# Designing a minibinder for a Nitrospinota histidine kinase

The target is a histidine kinase from Nitrospinota, possibly a single domain of it: MKTPVHSISSEETIWRASQKMHEHQIGSLLVTDNGEYVGILTKTDLIYKVVEKGLEPRQTRVMDIMTQPVLSMDDQASAVEARDFMIDRNIQRLAVTRNGEIVGILSVKDLMSCLG

The starting binder: SNPAGTAEFLKMILEMLAGDLGLDPEDIEEEIEELEDIMEKVKDDPSRMREQWRNLYRVAKRMYNKYKDEMSEEDREEFELLLKLIKRRAKNQ

Structure prediction before any mutation:
Amino acid sequence: MKTPVHSISSEETIWRASQKMHEHQIGSLLVTDNGEYVGILTKTDLIYKVVEKGLEPRQTRVMDIMTQPVLSMDDQASAVEARDFMIDRNIQRLAVTRNGEIVGILSVKDLMSCLG
Amino acid sequence: SNPAGTAEFLKMILEMLAGDLGLDPEDIEEEIEELEDIMEKVKDDPSRMREQWRNLYRVAKRMYNKYKDEMSEEDREEFELLLKLIKRRAKNQ
Repeated sequence: MKTPVHSISSEETIWRASQKMHEHQIGSLLVTDNGEYVGILTKTDLIYKVVEKGLEPRQTRVMDIMTQPVLSMDDQASAVEARDFMIDRNIQRLAVTRNGEIVGILSVKDLMSCLG
Repeated sequence: SNPAGTAEFLKMILEMLAGDLGLDPEDIEEEIEELEDIMEKVKDDPSRMREQWRNLYRVAKRMYNKYKDEMSEEDREEFELLLKLIKRRAKNQ
């Protein structure tokens, strides 16, 4: 699970998203709109969209490429429960909550390595 | 449509991938200098991006080959995706 949680507004460019990922050495960001989490953006999405699809980083908004919706699970859930939930929903990233607040982001690959 | 922006983005991505491996800027100083040279050439003449895709591939491939045995499975997959995409762009020129 990766903490602290970093976010970016849906209206920012994917260039700004790349800068933020670089500054914090992280591979994903939660996306906000009007103070609410509305999506997730990953480094892999950025690489694919810029290099393969040729999108202009300074002119493409996060909202145009982000993954929606943000699914979450309480931090008291077991690793097995989280894995099964992510598999059932076919999602690669899961927000982790504590008392309704997002406190981290979990990847299915991190869970598979841990449960090994 | 801004080749200089694309080149700058790729430099940042390669620096991020090096950071994921715990490398200091000194470890990849030569690669950083080559990436900066590519960026300057594209800034001076954006049409040069067409030829610079091959140079980007060479720099990225050298980093991969130098450090691939130290990568986690996740890091390796991500780096290999980047190499694949850059190579495809270099071939399509």

All structures and outcomes here are computed predictions, and none has been tested by experiment.

## Charged contacts and the His22 patch

Q: The starting binder is the first template, the design that receives the edits. How does it fare with glutamine in place of Glu78 and tyrosine in place of Arg89?

A: It is predicted to bind far worse, so neither edit is kept. Gln78 still hydrogen-bonds to target Thr44 but, being neutral, loses the salt bridge to target Lys43. Tyr89 gives up arginine's hydrogen bond to the backbone of target Val51. Either loss could be responsible.

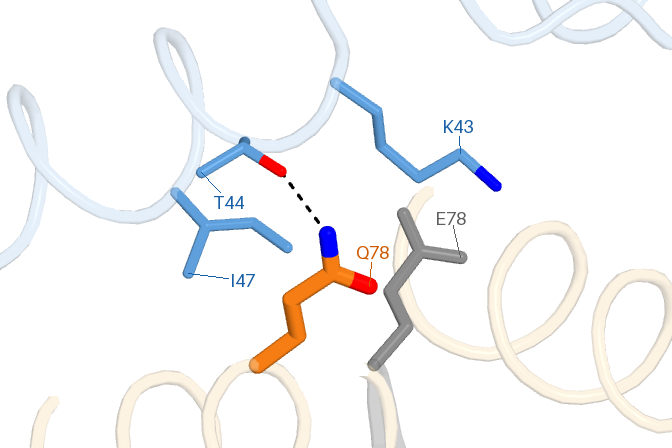
Glutamine (orange) in place of Glu78 (gray), with target Lys43, Thr44 and Ile47 (blue). Dashes in these pictures mark polar contacts in a single prediction; the discussion ignores those that don't recur across predictions.

Q: What about threonine in place of Asn2 and aspartate in place of Glu8?

A: Predicted affinity is about the same, and the template stays. Asp8, though shorter, still rests on target Trp15 and pairs with target Arg58. Thr2 loses a backbone hydrogen bond to target Glu56, which suggests that this loop contact matters little.

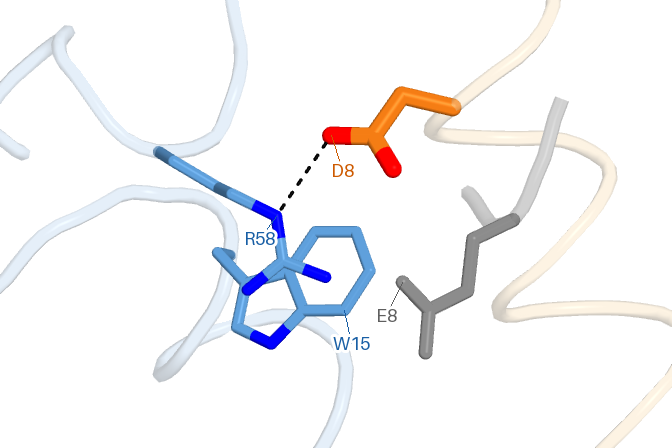
Aspartate in place of Glu8, with target Trp15 and Arg58.

Q: How does a design with isoleucine in place of Glu15 and glutamate in place of Arg88 rank?

A: Far worse, with no reliable placement on the target. In the template, Glu15 only grazes target His22, while Arg88 forms a salt bridge with target Glu52. Reversing that charge may create repulsion, though the edits cannot be judged separately.

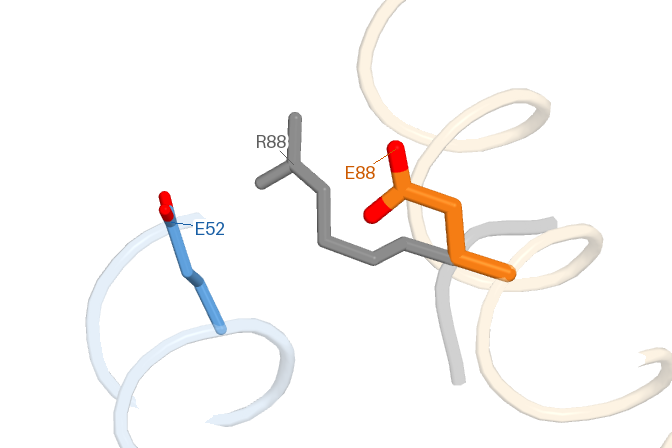
Glutamate in place of Arg88, with target Glu52.

Q: What follows from asparagine in place of Met12 and glutamate in place of Met16?

A: Predicted affinity decreases. Met12 covers the target's Trp15, Ser18, Gln19 and His22, whereas Asn12 reaches only Trp15. Glu16 loses methionine's contact with target Met21 and forms a salt bridge to target Lys43, as binder Asp20 loses its own. This patch seems to prefer long nonpolar side chains.

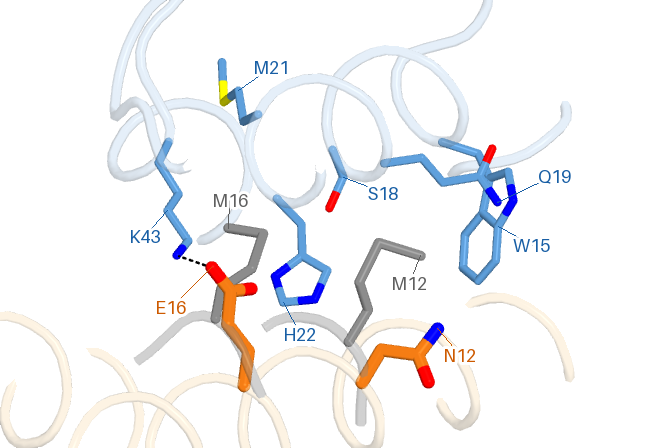
Asparagine in place of Met12 and glutamate in place of Met16, with target Trp15, Ser18, Gln19, Met21, His22 and Lys43.

Q: What happens with glutamine in place of Leu10 and tyrosine in place of Glu78?

A: The design ranks far worse, and its binding position is uncertain. Tyrosine cannot reproduce Glu78's salt bridge to target Lys43. Leu10 hardly meets target Val51, so any harm from glutamine might instead involve the binder's own fold.

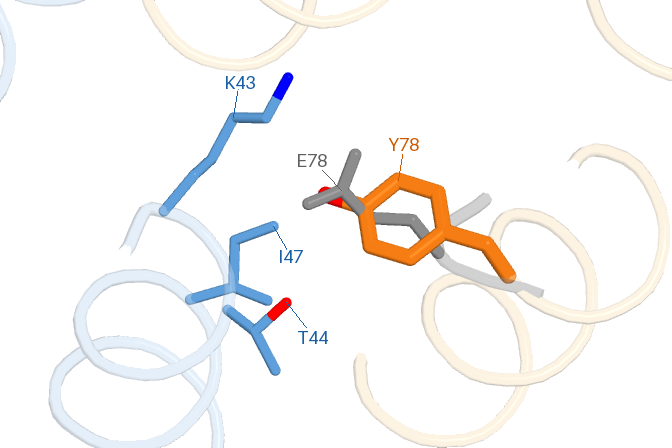
Tyrosine in place of Glu78, laid onto the template's pose, with target Lys43, Thr44 and Ile47.

## The surface around target Trp15 and Val51

Q: What is the effect of aspartate in place of Gly5 and methionine in place of Leu81?

A: The edits are predicted to improve binding, and this design becomes the template. Gly5 only skims the target's Glu56 and Pro57, but Asp5 forms a salt bridge with target Arg58, taking over from binder Glu8. Leu81 scarcely reaches target Thr44, while Met81 lies against target Ile47 and Tyr48. The charge pair, the nonpolar packing or both may supply the gain.

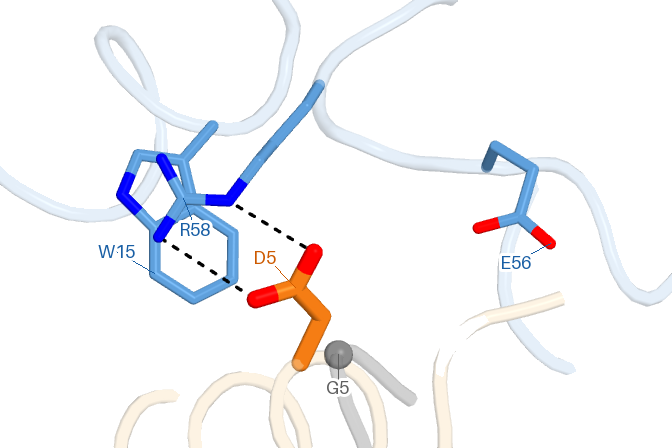
Aspartate in place of Gly5, with target Trp15, Glu56 and Arg58.

Q: How does this template respond to tyrosine in place of Phe9 and lysine in place of Glu15?

A: Predicted affinity decreases sharply, and no dependable complex emerges. Phe9 occupies a largely nonpolar pocket formed by the target's Ile14, Trp15, Ser18, Val50, Val51 and Pro57, where an added hydroxyl may be hard to bury. The lysine edit also removes the carboxylate that hydrogen-bonds to target His22.

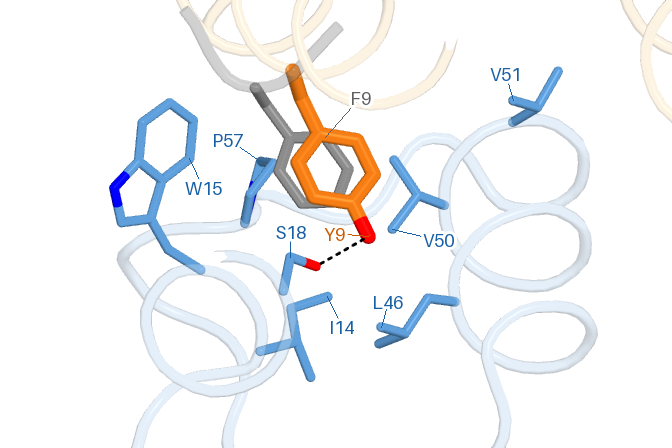
Tyrosine in place of Phe9, with target Ile14, Trp15, Ser18, Leu46, Val50, Val51 and Pro57.

Q: And methionine in place of Phe9, with isoleucine in place of Glu74?

A: This design ranks worse. Met9 keeps most of the pocket but misses target Val51. Ile74 trades a salt bridge with target Arg93 for packing against target Val108, Lys109 and Met112, and binder Asp75 loses its bridge to target Lys43. The new packing apparently does not repay these losses.

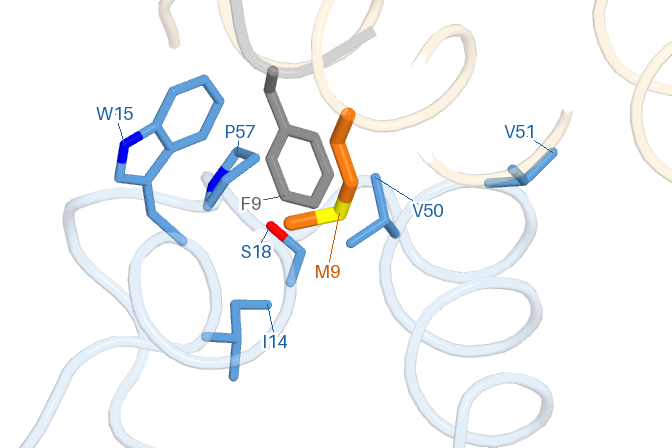
Methionine in place of Phe9, with target Ile14, Trp15, Ser18, Val50, Val51 and Pro57.

Q: What do arginine in place of Glu15 and phenylalanine in place of Leu85 do?

A: They are predicted to weaken binding greatly. Arg15 leans on target His22 without glutamate's hydrogen bond, and binder Asp75 loses its bridge to target Lys43. Phe85 touches target Val51 and Glu52, just as leucine does. The contacts do not fully explain so large a drop.

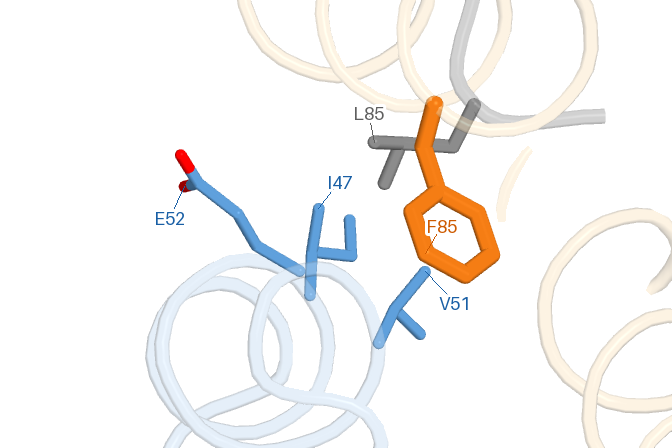
Phenylalanine in place of Leu85, with target Ile47, Val51 and Glu52.

## Target Lys43 and the Gln25 loop

Q: How does the binder fare with alanine in place of Ser1 and tyrosine in place of Glu78?

A: It is predicted to bind far worse. Tyr78 lies against target Lys43 and Ile47, but lacks glutamate's salt bridge to that lysine and its hydrogen bond to target Thr44. Ala1 gains a backbone hydrogen bond to target Glu56, so the missing carboxylate is the likelier cause.

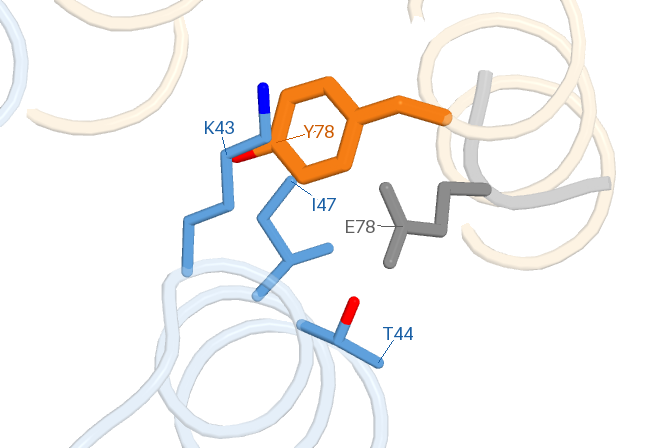
Tyrosine in place of Glu78, with target Lys43, Thr44 and Ile47.

Q: What comes of leucine in place of Phe9 and glutamine in place of Gly19?

A: Predicted affinity decreases steeply. Within the target's pocket, Leu9 holds only Val50 and Pro57, probably because it cannot span the space the ring fills. Gln19 settles against target Gln25, which glycine only brushes, without rescuing the design.

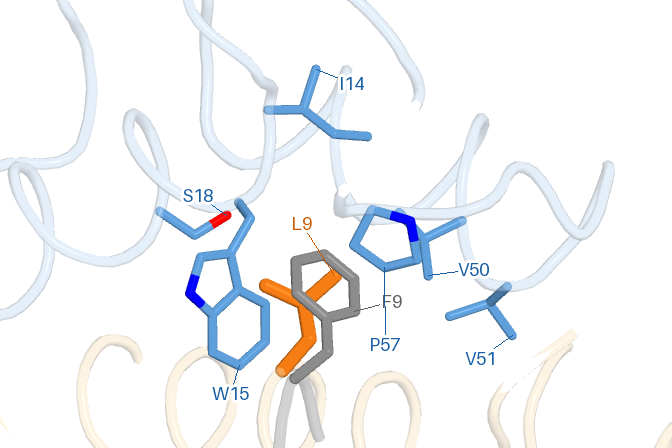
Leucine in place of Phe9, with target Ile14, Trp15, Ser18, Val50, Val51 and Pro57.

Q: Where does a design with threonine in place of Gly19 and glutamine in place of Asp20 stand?

A: It ranks worse. Thr19 rests on target Gln25. Asp20 has a salt bridge to target Lys43 and a hydrogen bond to the backbone of target Gly27, while Gln20 only hydrogen-bonds to the lysine. Binder Phe9 also changes partners and binder Glu15 loses its bond to target His22, so the cause is unclear.

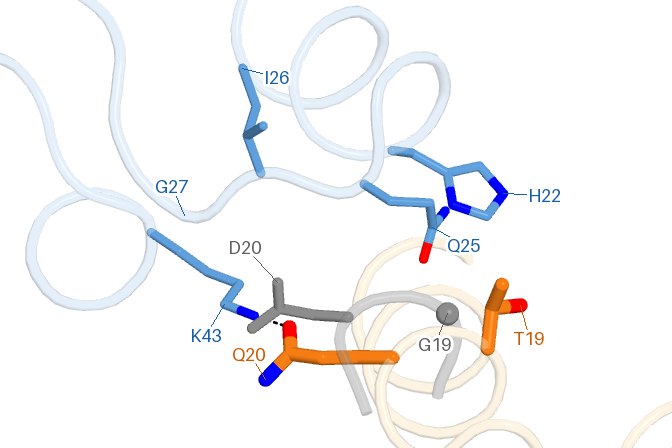
Threonine in place of Gly19 and glutamine in place of Asp20, with target His22, Gln25, Ile26, Gly27 and Lys43.

Q: What about isoleucine in place of Phe9 and asparagine in place of Glu15?

A: The pair is predicted to impair binding severely. Ile9 retains the target's Trp15, Ser18 and Pro57 but loses Ile14, Val50 and Val51. Asn15 no longer hydrogen-bonds to target His22. Both replacements may simply lack the reach.

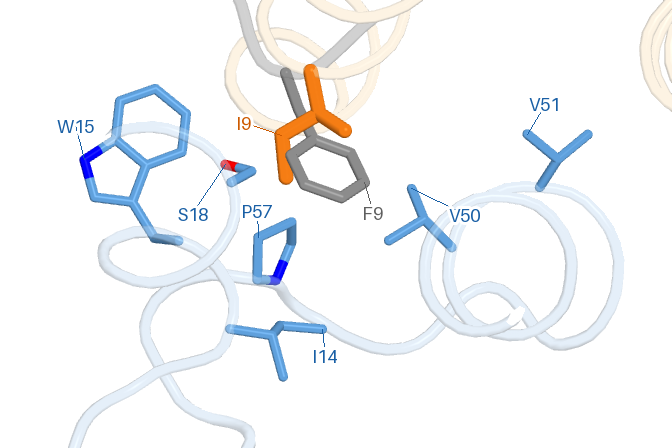
Isoleucine in place of Phe9, with target Ile14, Trp15, Ser18, Val50, Val51 and Pro57.

Q: What happens with valine in place of Asp20 and valine in place of Leu85?

A: Predicted affinity increases, and this design becomes the template. Val20 exchanges aspartate's polar bonds for packing against target Ile26 and Lys43, plausibly using the lysine's hydrocarbon stem while binder Asp75 and Glu78 still pair with its charge. The smaller Val85 keeps target Val51 and releases target Glu52. Neither edit can be credited alone.

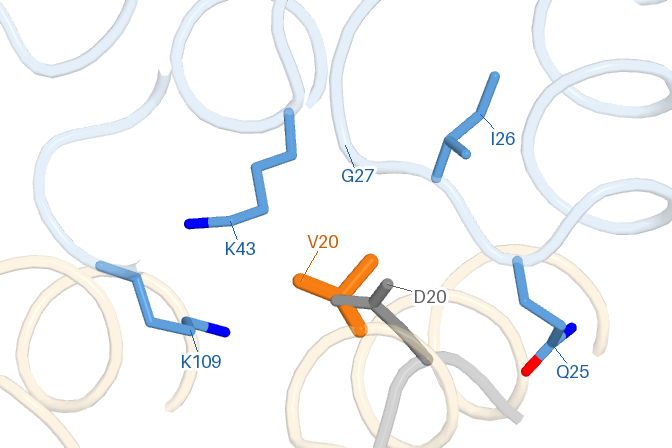
Valine in place of Asp20, with target Gln25, Ile26, Gly27, Lys43 and Lys109.

## The faces of binder helices 1 and 4

Q: How does this template take arginine in place of Phe9 and methionine in place of Leu17?

A: The design ranks far worse and sits differently on the target. Arg9 keeps only target Pro57 from the pocket and hydrogen-bonds to the backbone of target Gly54. Met17 meets target Ile47, whereas leucine meets target Lys43. The cost of burying a charge may drive the rearrangement.

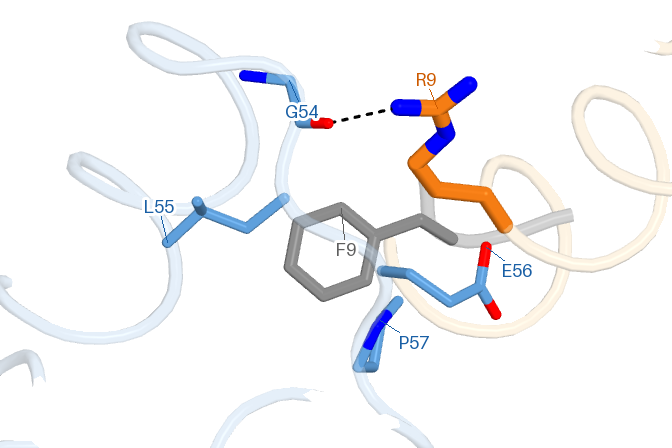
Arginine in place of Phe9, the template laid onto the new pose, with target Gly54, Leu55, Glu56 and Pro57.

Q: What is the effect of asparagine in place of Glu8 and phenylalanine in place of Leu82?

A: The design is predicted to bind far worse and cannot be placed with confidence. In the template, Glu8 lies on target Trp15, and Leu82 just brushes target Ile47 and Val51. A ring might crowd its neighbours, but the contacts do not settle the cause.

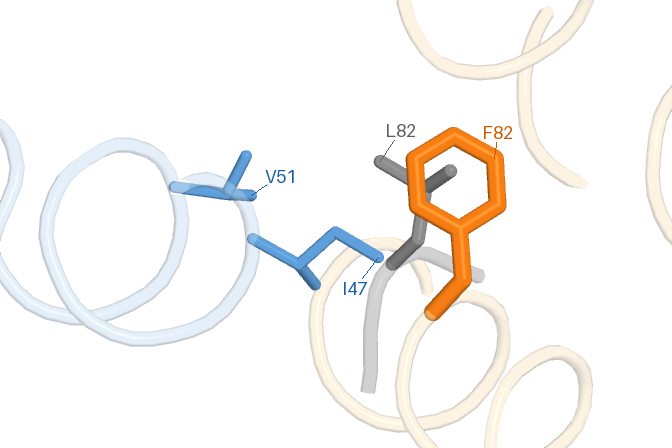
Phenylalanine in place of Leu82, with target Ile47 and Val51.

Q: And isoleucine in place of Phe9, with phenylalanine in place of Glu78?

A: Predicted affinity decreases greatly, leaving no trustworthy pose. Isoleucine probably underfills the pocket again, and a phenylalanine side chain can make neither glutamate's salt bridge to target Lys43 nor its hydrogen bond to target Thr44.

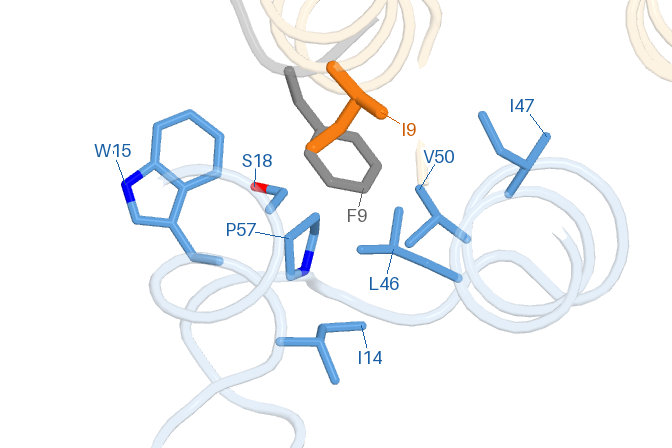
Isoleucine in place of Phe9, with target Ile14, Trp15, Ser18, Leu46, Ile47, Val50 and Pro57.

Q: How does a design with methionine in place of Glu8 and leucine in place of Phe9 rank?

A: It ranks far worse, and its placement is unresolved. Both original residues touch target Trp15. Both replacements are nonpolar, which suggests that hydrophobicity without the matching shape is not enough here.

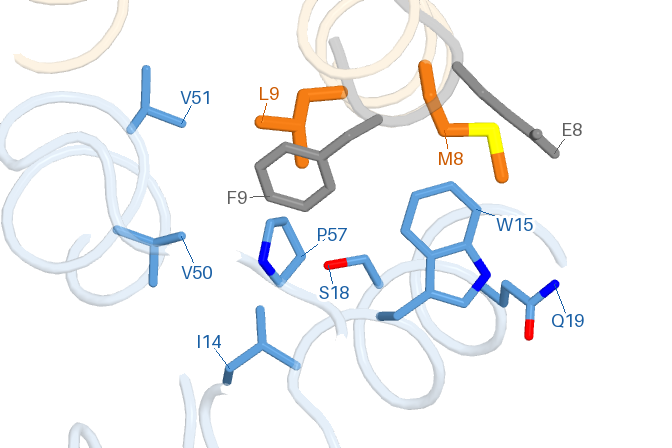
Methionine in place of Glu8 and leucine in place of Phe9, laid onto the template's pose, with target residues including Trp15, Val50 and Pro57.

Q: What follows from methionine in place of Leu10 and methionine in place of Glu77?

A: The edits are predicted to weaken binding greatly. Neither methionine holds a lasting target contact, and Glu77's backbone hydrogen bond to target Tyr48 disappears. The binder shifts, drawing its Phe9 away from target Ile14 and Ser18, so the harm may be largely indirect.

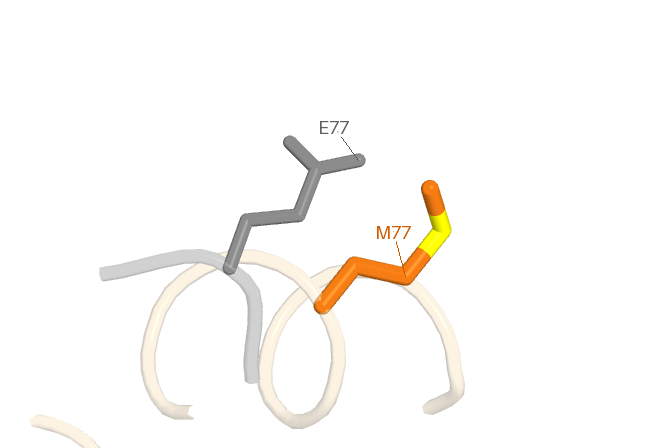
Methionine in place of Glu77, with the template laid onto the new pose.

## The whole interface

The best design has aspartate in place of Gly5, valine in place of Asp20, methionine in place of Leu81 and valine in place of Leu85. It is predicted to bind far better than the starting binder.

Its sequence: SNPADTAEFLKMILEMLAGVLGLDPEDIEEEIEELEDIMEKVKDDPSRMREQWRNLYRVAKRMYNKYKDEMSEEDREEFEMLLKVIKRRAKNQ

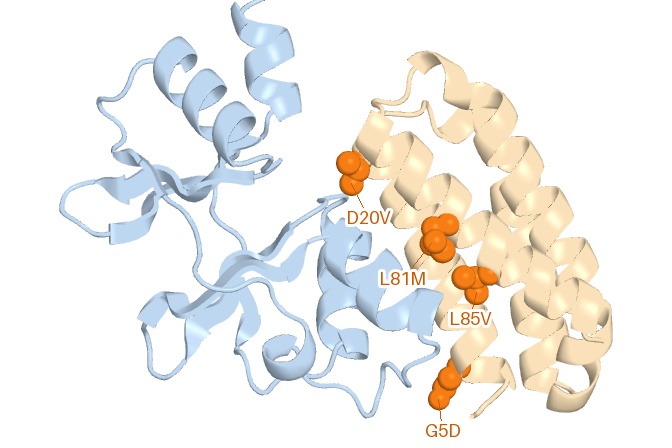
The final complex, with the target pale blue, the binder pale orange and side chains that differ from the start as orange spheres.

On binder helix 1, the predictions favor phenylalanine at position 9, filling the pocket between target Trp15, Val50 and Pro57. Every design that replaces it ranks lower, although each carries a second edit. They also favor methionines at 12 and 16 around target His22, aspartate at 5 facing target Arg58, glutamate at 15 bonding to target His22, and valine at 20 beside target Ile26.

On helix 4, they favor glutamate at 78 for target Lys43 and Thr44, supported by binder Asp75, with methionine at 81 on target Ile47 and Tyr48 and valine at 85 on target Val51. The gains at 5 and 81, and at 20 and 85, are shown only as pairs.

The predictions argue against smaller or more polar residues at binder position 9, polar replacements at 12 and 16, and losing the charge at 78. More tentatively, they disfavor bulky rings at 82 and 85 and an acid at 88 opposite target Glu52.